Side-chain replacements in a minibinder against a 4'-phosphopantetheinyl transferase domain-containing protein from Eubacteriales

Target sequence: MELTSPKDLSNVNLAEPVIFKLSMDLVNIDDFQKHLSQANLENLQKIKDEREKIRFIKTRGLVNMLFSLENSEADPIWQLNEYGKPYIAGWDKDFSISHSTEFSVVGVASEAIGVDIEDNGRDIDLEKFKRTKFLNFDGGAYNNKEEFLMRFTALEAYLKYIGKGFHKDAGKISVRKVNDAIVIDDGELIKAEVIKSGGYTISIVMNKK

Starting binder, 65 residues: MKKLEYEHREHRYVLYLKDGKIVQDELEDGGGEDDVAIRTEFSTDITDADEAIKLFLDMSLRMWV

The target site contains a hydrophobic patch formed by Phe129, Phe134, Phe152 and Phe166, bordered by the basic Arg122, Lys128, Arg131 and Lys133. The binder lays its helix on this patch and its strands against target Phe134 and His167, while its C-terminal tail reaches the target loops around Gly84 and Gly165. All structures and outcomes here are computed predictions, plausible but untested by experiment. Every replacement is in the binder and is compared with the template, meaning the best design so far.

1. Q: What is the consequence of Glu51→Trp/Asp58→Thr for target engagement? A: Much weaker engagement is predicted. In the template's helix, Glu51 forms a salt bridge with target Arg131, and the Asp58 backbone hydrogen-bonds to target Arg122. The variant cannot be placed reliably. The bulk of tryptophan or threonine's poor fit to a helix could be responsible.

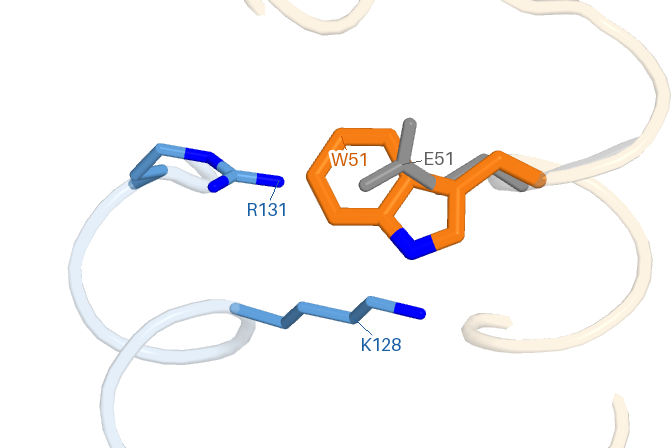
Glu51→Trp laid onto the template's pose near target Lys128 and Arg131, with the old side chain gray, the new one orange and target residues blue. Only one of the repeated predictions is pictured each time, with dashes for its possible hydrogen bonds; some don't hold up in repeat predictions, and the text doesn't count them.

2. Q: In which direction does Asp45→Gln/Ile46→Trp push binding? A: Downward, by prediction. Binder Asp45 pairs with target Lys133, while binder Ile46 only grazes target Thr132. The variant's position is uncertain, but removing the charge and putting a large ring into this loop may both carry a cost.

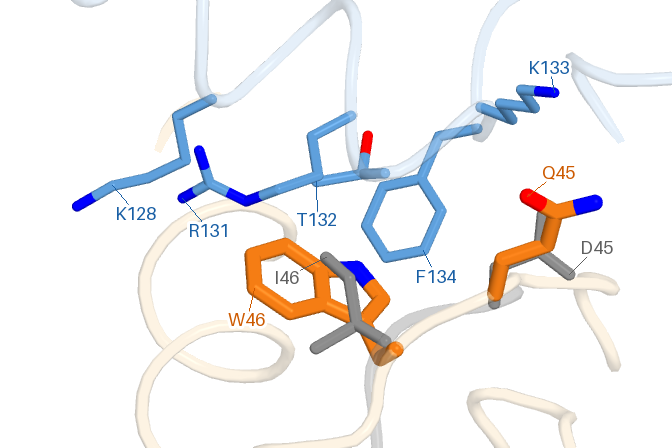
Asp45→Gln/Ile46→Trp near target Arg131, Thr132 and Lys133.

3. Q: Suppose I order Ile22→Leu/Met59→Ile. Should it bind better or worse than the template? A: Far better, according to the prediction, and it becomes the template. Binder Leu22 keeps the contact with target Phe134. Binder Ile59 retains target Phe129, Phe152 and Phe166, without methionine's reach to Phe134 and Leu135 here. A compact, less flexible side chain may suit this aromatic patch, though either replacement could supply the gain.

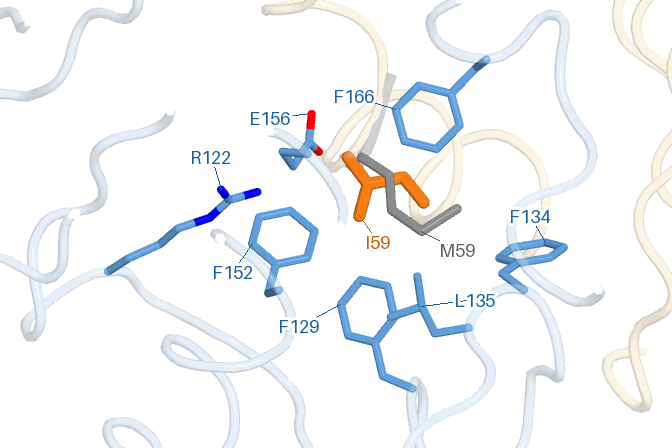
Met59→Ile among target Phe129, Phe134, Phe152 and Phe166.

4. Q: Does Val65→Ile compromise recognition of the target? A: No, predicted recognition is about the same, and the template keeps valine. Both residues hydrogen-bond through their backbone to target Arg60 and His99, although isoleucine gives up the packing against His99. The preserved bonds may explain the tolerance.

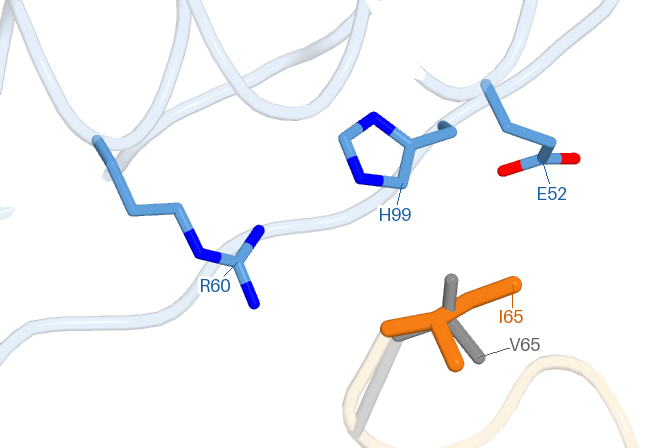
Val65→Ile beside target Glu52, Arg60 and His99.

5. Q: Predict the consequence of Thr40→His/Phe42→Asn for target engagement. A: Engagement is expected to be far weaker. Binder Thr40 rests on target His167, and binder Phe42 lies against target Phe134, Phe166, Lys168 and Asp169. No dependable arrangement emerges for the variant. Trading an aromatic ring for a small amide plausibly empties a hydrophobic contact, and the new histidine may add crowding.

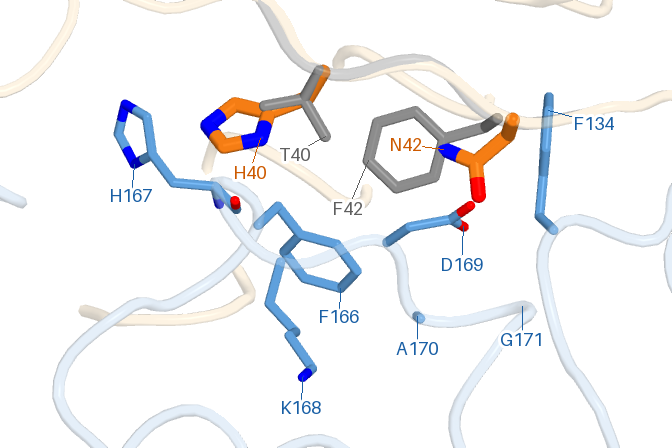
Thr40→His/Phe42→Asn laid onto the template's pose, with target Phe134, Phe166 and His167.

6. Q: In which direction does Arg62→Asp/Trp64→Ser push binding? A: Sharply downward in the model, with no trustworthy placement. Binder Arg62 forms a salt bridge with target Glu118. Binder Trp64 hydrogen-bonds to the target Tyr83 backbone and packs against Gly84, Lys85, Lys160 and Gly163 through Gly165 of the target. Aspartate would probably repel Glu118, and serine could hardly cover the surface that the flat indole does.

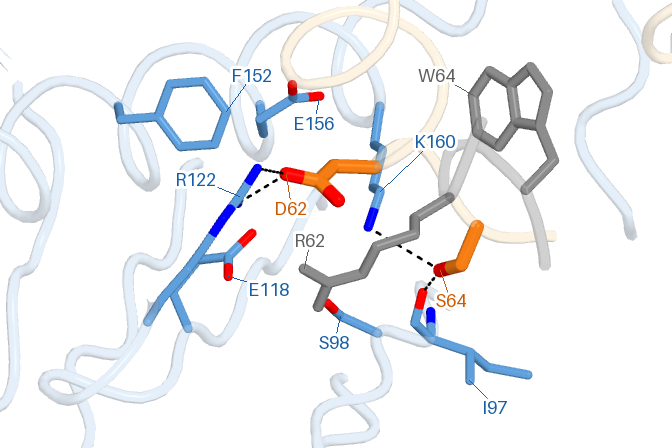
Arg62→Asp/Trp64→Ser with target Glu118, Arg122 and Lys160.

7. Q: I am considering ordering Thr44→Tyr. Does it bind better or worse than the template? A: Far worse, by prediction. Tyrosine still touches target Phe134, as threonine does, but binder Phe42 loses that ring and binder Tyr13 loses target His167. Since this is a lone replacement, it suggests that a bulky residue here unsettles packing elsewhere in the interface.

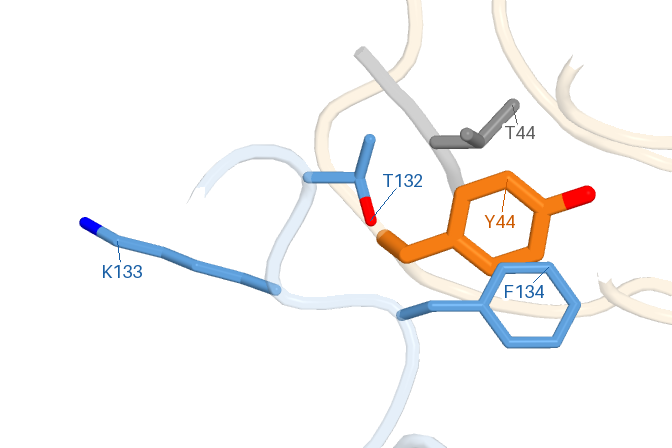
Thr44→Tyr beside target Thr132, Lys133 and Phe134.

8. Q: Does Ser60→Val/Met63→Phe compromise recognition of the target? A: Yes, modelled recognition suffers badly. Binder position 60 touches target Phe166 either way. Binder Met63 fits among target Leu159, Lys160, Gly165 and Phe166, whereas phenylalanine meets target Glu156 instead. Binder Phe56 also loses Phe166. The rigid ring seems unable to follow methionine's path, though valine may share the blame.

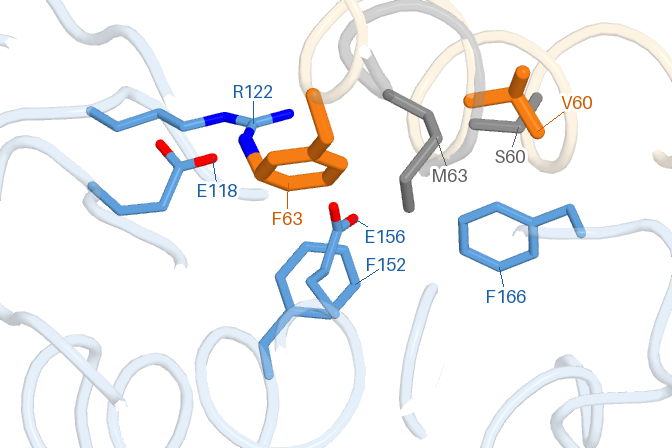
Ser60→Val/Met63→Phe, with the old binder laid onto the new pose near target Phe152, Glu156 and Phe166.

9. Q: Predict the consequence of Tyr13→Ser/Leu22→Asn for target engagement. A: Much weaker engagement is expected. Binder Tyr13 leans on target His167, and binder Leu22 on target Phe134. The variant's contacts cannot be read with confidence, but these polar substitutes presumably leave both target rings less well covered.

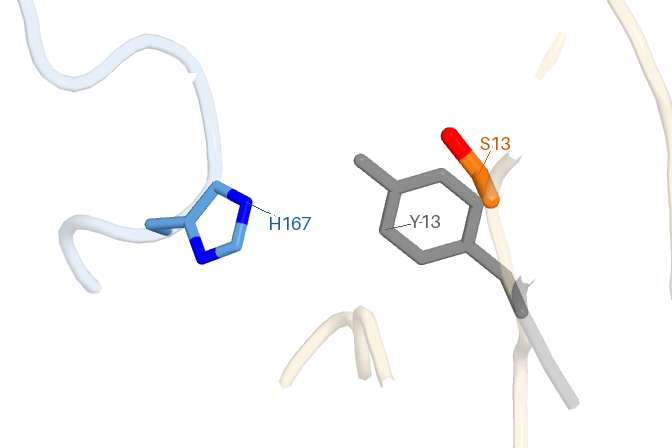
Tyr13→Ser next to target His167.

10. Q: In which direction does Glu26→Met push binding? A: Upward, by prediction, and Met26 joins the template. Glutamate hydrogen-bonds to target His167; methionine packs against the ring, and binder Tyr13 now supplies a hydrogen bond to it. Binder Glu10 also gains contact with target Leu80. A likely benefit is that His167 keeps a polar partner without the cost of partly burying a carboxylate.

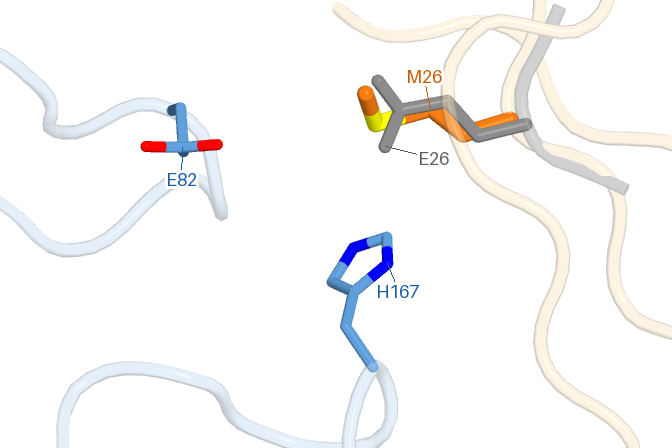
Glu26→Met with target Glu82 and His167.

11. Q: If I order Thr40→Gly/Glu51→Asp, should I expect better or worse binding than the template? A: Far worse; predicted binding drops steeply. Binder Thr40 packs against target His167 and hydrogen-bonds to its backbone, while glycine makes no lasting contact. Binder Gln24 and Phe42 also lose their hold on target Phe166. The salt bridge from binder position 51 moves from target Arg131 to Lys128. Glycine may loosen the strand, although its effect is not isolated.

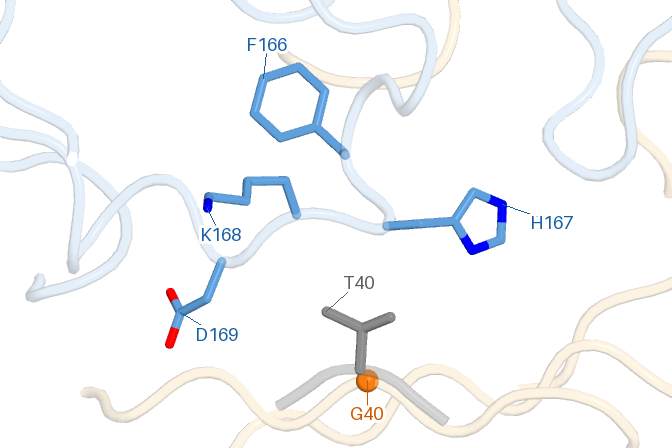
Thr40→Gly near target Phe166, His167 and Lys168.

12. Q: Does Thr40→Asp/Glu41→Phe compromise recognition of the target? A: Yes, severely in the prediction. Yet binder Asp40 still touches and hydrogen-bonds to target His167, and binder position 41 only brushes target Asp169 before and after. The contacts do not explain a loss this large.

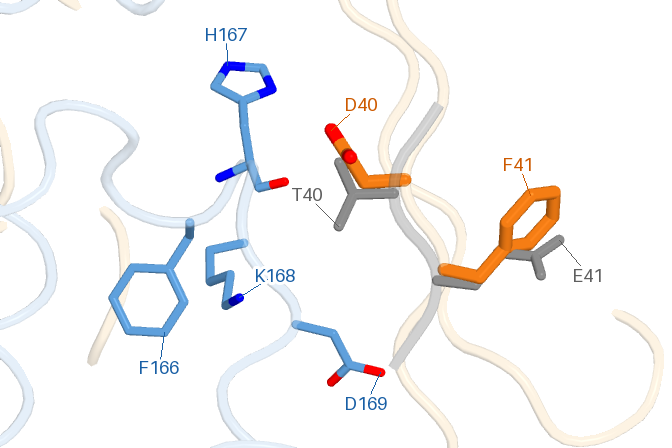
Thr40→Asp/Glu41→Phe alongside target His167, Lys168 and Asp169.

13. Q: Predict the consequence of Asp58→His/Met63→Arg for target engagement. A: Computed engagement is far weaker, and the variant finds no convincing position. Binder Asp58 has a salt bridge to target Arg122 that histidine cannot reproduce. Arginine puts a positive charge where binder Met63 nestles against target Leu159, Lys160 and Phe166. Either change could be unfavorable near these basic residues.

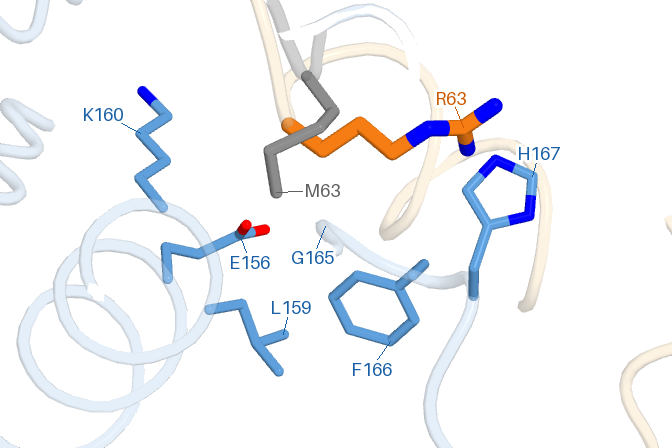
Met63→Arg among target Leu159, Lys160, Gly165 and Phe166.

14. Q: In which direction does Asp45→Asn/Ser60→Arg push binding? A: Strongly downward, as modelled. Binder Asn45 stays against target Lys133 and hydrogen-bonds to the target Arg131 backbone, but aspartate's salt bridge is gone. Binder Arg60 touches target Phe166 as serine does, while binder Trp64 loses target Pro86. The missing charge pair, the much larger arginine or both may account for the drop.

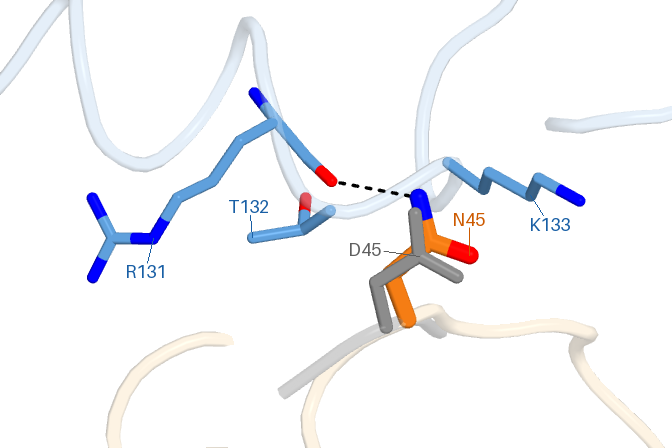
Asp45→Asn beside target Arg131, Thr132 and Lys133.

15. Q: I am deciding whether to order Ser43→Thr/Ala52→Leu. Does it bind better or worse than the template? A: Worse; predicted binding drops. Both original residues scarcely reach the target. Binder Thr43 adds a backbone hydrogen bond to target Asp169 and binder Leu52 meets target Thr132, but binder Thr44 loses target Phe134. The added contacts may come at the expense of a better existing fit.

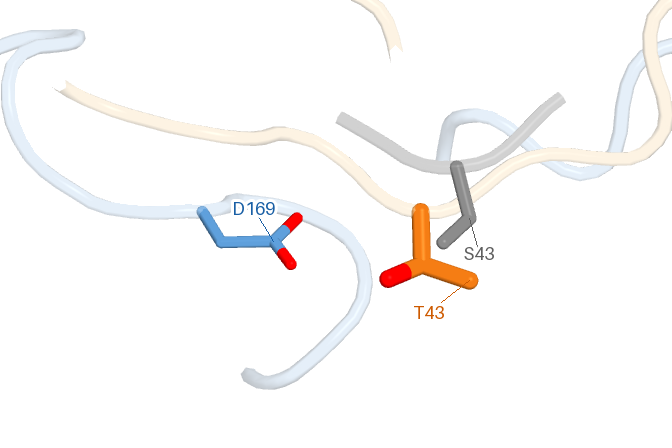
Ser43→Thr with target Asp169.

16. Q: Does Arg9→Ala/Glu51→Leu compromise recognition of the target? A: No, predicted recognition improves, and both replacements enter the template. Binder Arg9 sits close to the like-charged target Arg60, whereas alanine just skims target Leu80 and Gly84. Binder position 51 trades its salt bridge with target Arg131 for packing against target Lys128, and binder His11 gains a hydrogen bond to the target Glu82 backbone. Relief of repulsion and the new packing could each contribute.

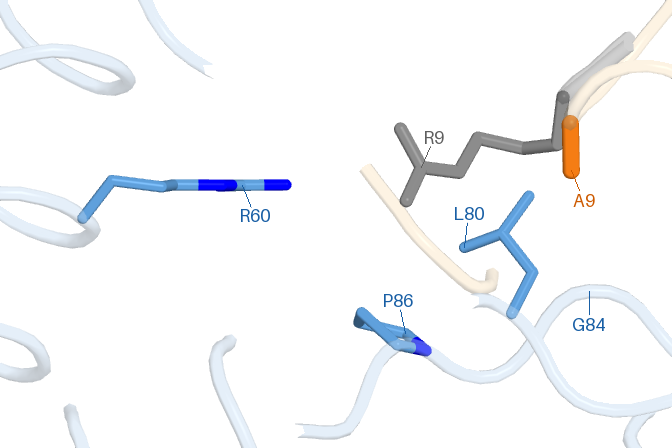
Arg9→Ala near target Arg60, Leu80 and Gly84.

17. Q: Predict the consequence of Leu55→Tyr/Val65→Phe for target engagement. A: The model gives much weaker engagement. Binder Tyr55 keeps target Lys128 and Thr132 but loses leucine's contact with Phe129. Binder Phe65 settles against target Arg60, Leu80 and Pro86, giving up valine's backbone hydrogen bonds to Arg60 and His99. Either ring may be too large to preserve the original fit.

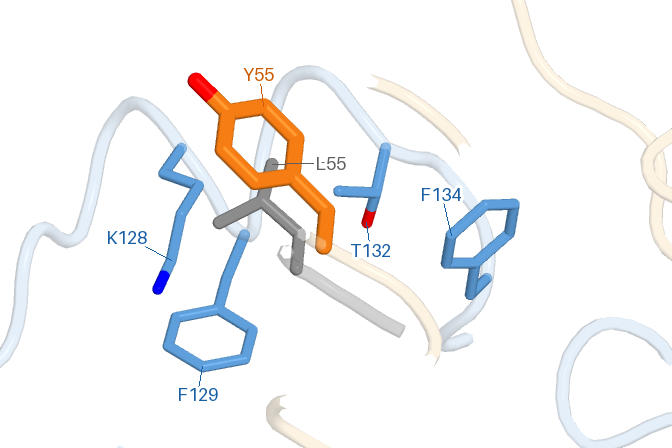
Leu55→Tyr among target Lys128, Phe129 and Thr132.

18. Q: In which direction does Leu22→Val/Ile38→Leu push binding? A: Nowhere much; predicted binding stays about level, and the template is unchanged. Binder Val22 still meets target Phe134, and binder Leu38 keeps target Tyr83 while adding His167. Both strand positions appear to tolerate modest aliphatic exchanges.

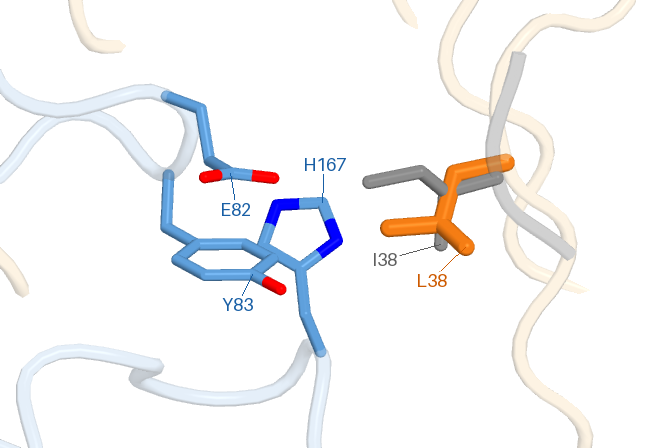
Ile38→Leu beside target Glu82, Tyr83 and His167.

The best design is the template from trial 16, carrying Arg9→Ala/Ile22→Leu/Glu26→Met/Glu51→Leu/Met59→Ile. It is predicted to bind far better than the starting binder, with a confidently modelled interface.

Final sequence: MKKLEYEHAEHRYVLYLKDGKLVQDMLEDGGGEDDVAIRTEFSTDITDADLAIKLFLDISLRMWV

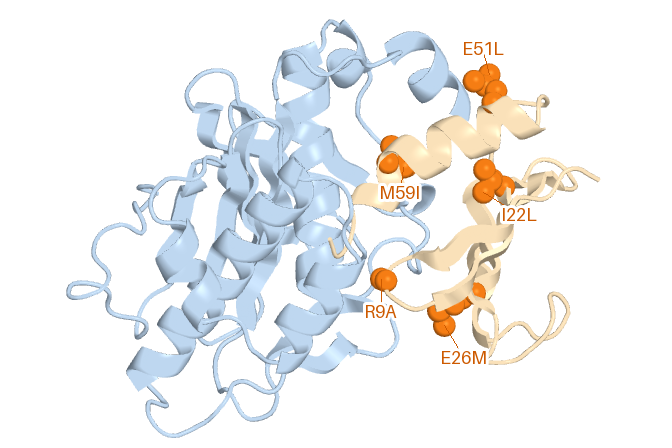
The whole final complex, with the target pale blue, the binder pale orange and side chains that differ from the start as orange spheres.

The predictions favor a binder that covers the target's phenylalanine patch with well-fitted hydrophobic side chains: aromatic Phe42 and Phe56, and aliphatic Leu22, Leu55 and Ile59. Around target His167, they favor binder Met26 for packing, Tyr13 for packing and a hydrogen bond, and threonine at position 40. In the binder's tail, the preferred set is flexible Met63, broad Trp64 against the glycine-containing target loops, and valine or isoleucine at 65 with its backbone hydrogen bonds intact.

Charge appears useful where it has a partner, with binder Asp45, Asp58 and Arg62 facing target Lys133, Arg122 and Glu118 respectively. Not every salt bridge is needed, however, since leucine at binder position 51 does well together with a small neutral residue at 9.

The predictions argue against tyrosine at binder position 44. With less certainty, because the replacements come in pairs, they also disfavor large rings at 46, 51, 55, 63 and 65, arginine at 9, 60 and 63, and small polar residues in place of the packing side chains at 13, 22, 42 and 64.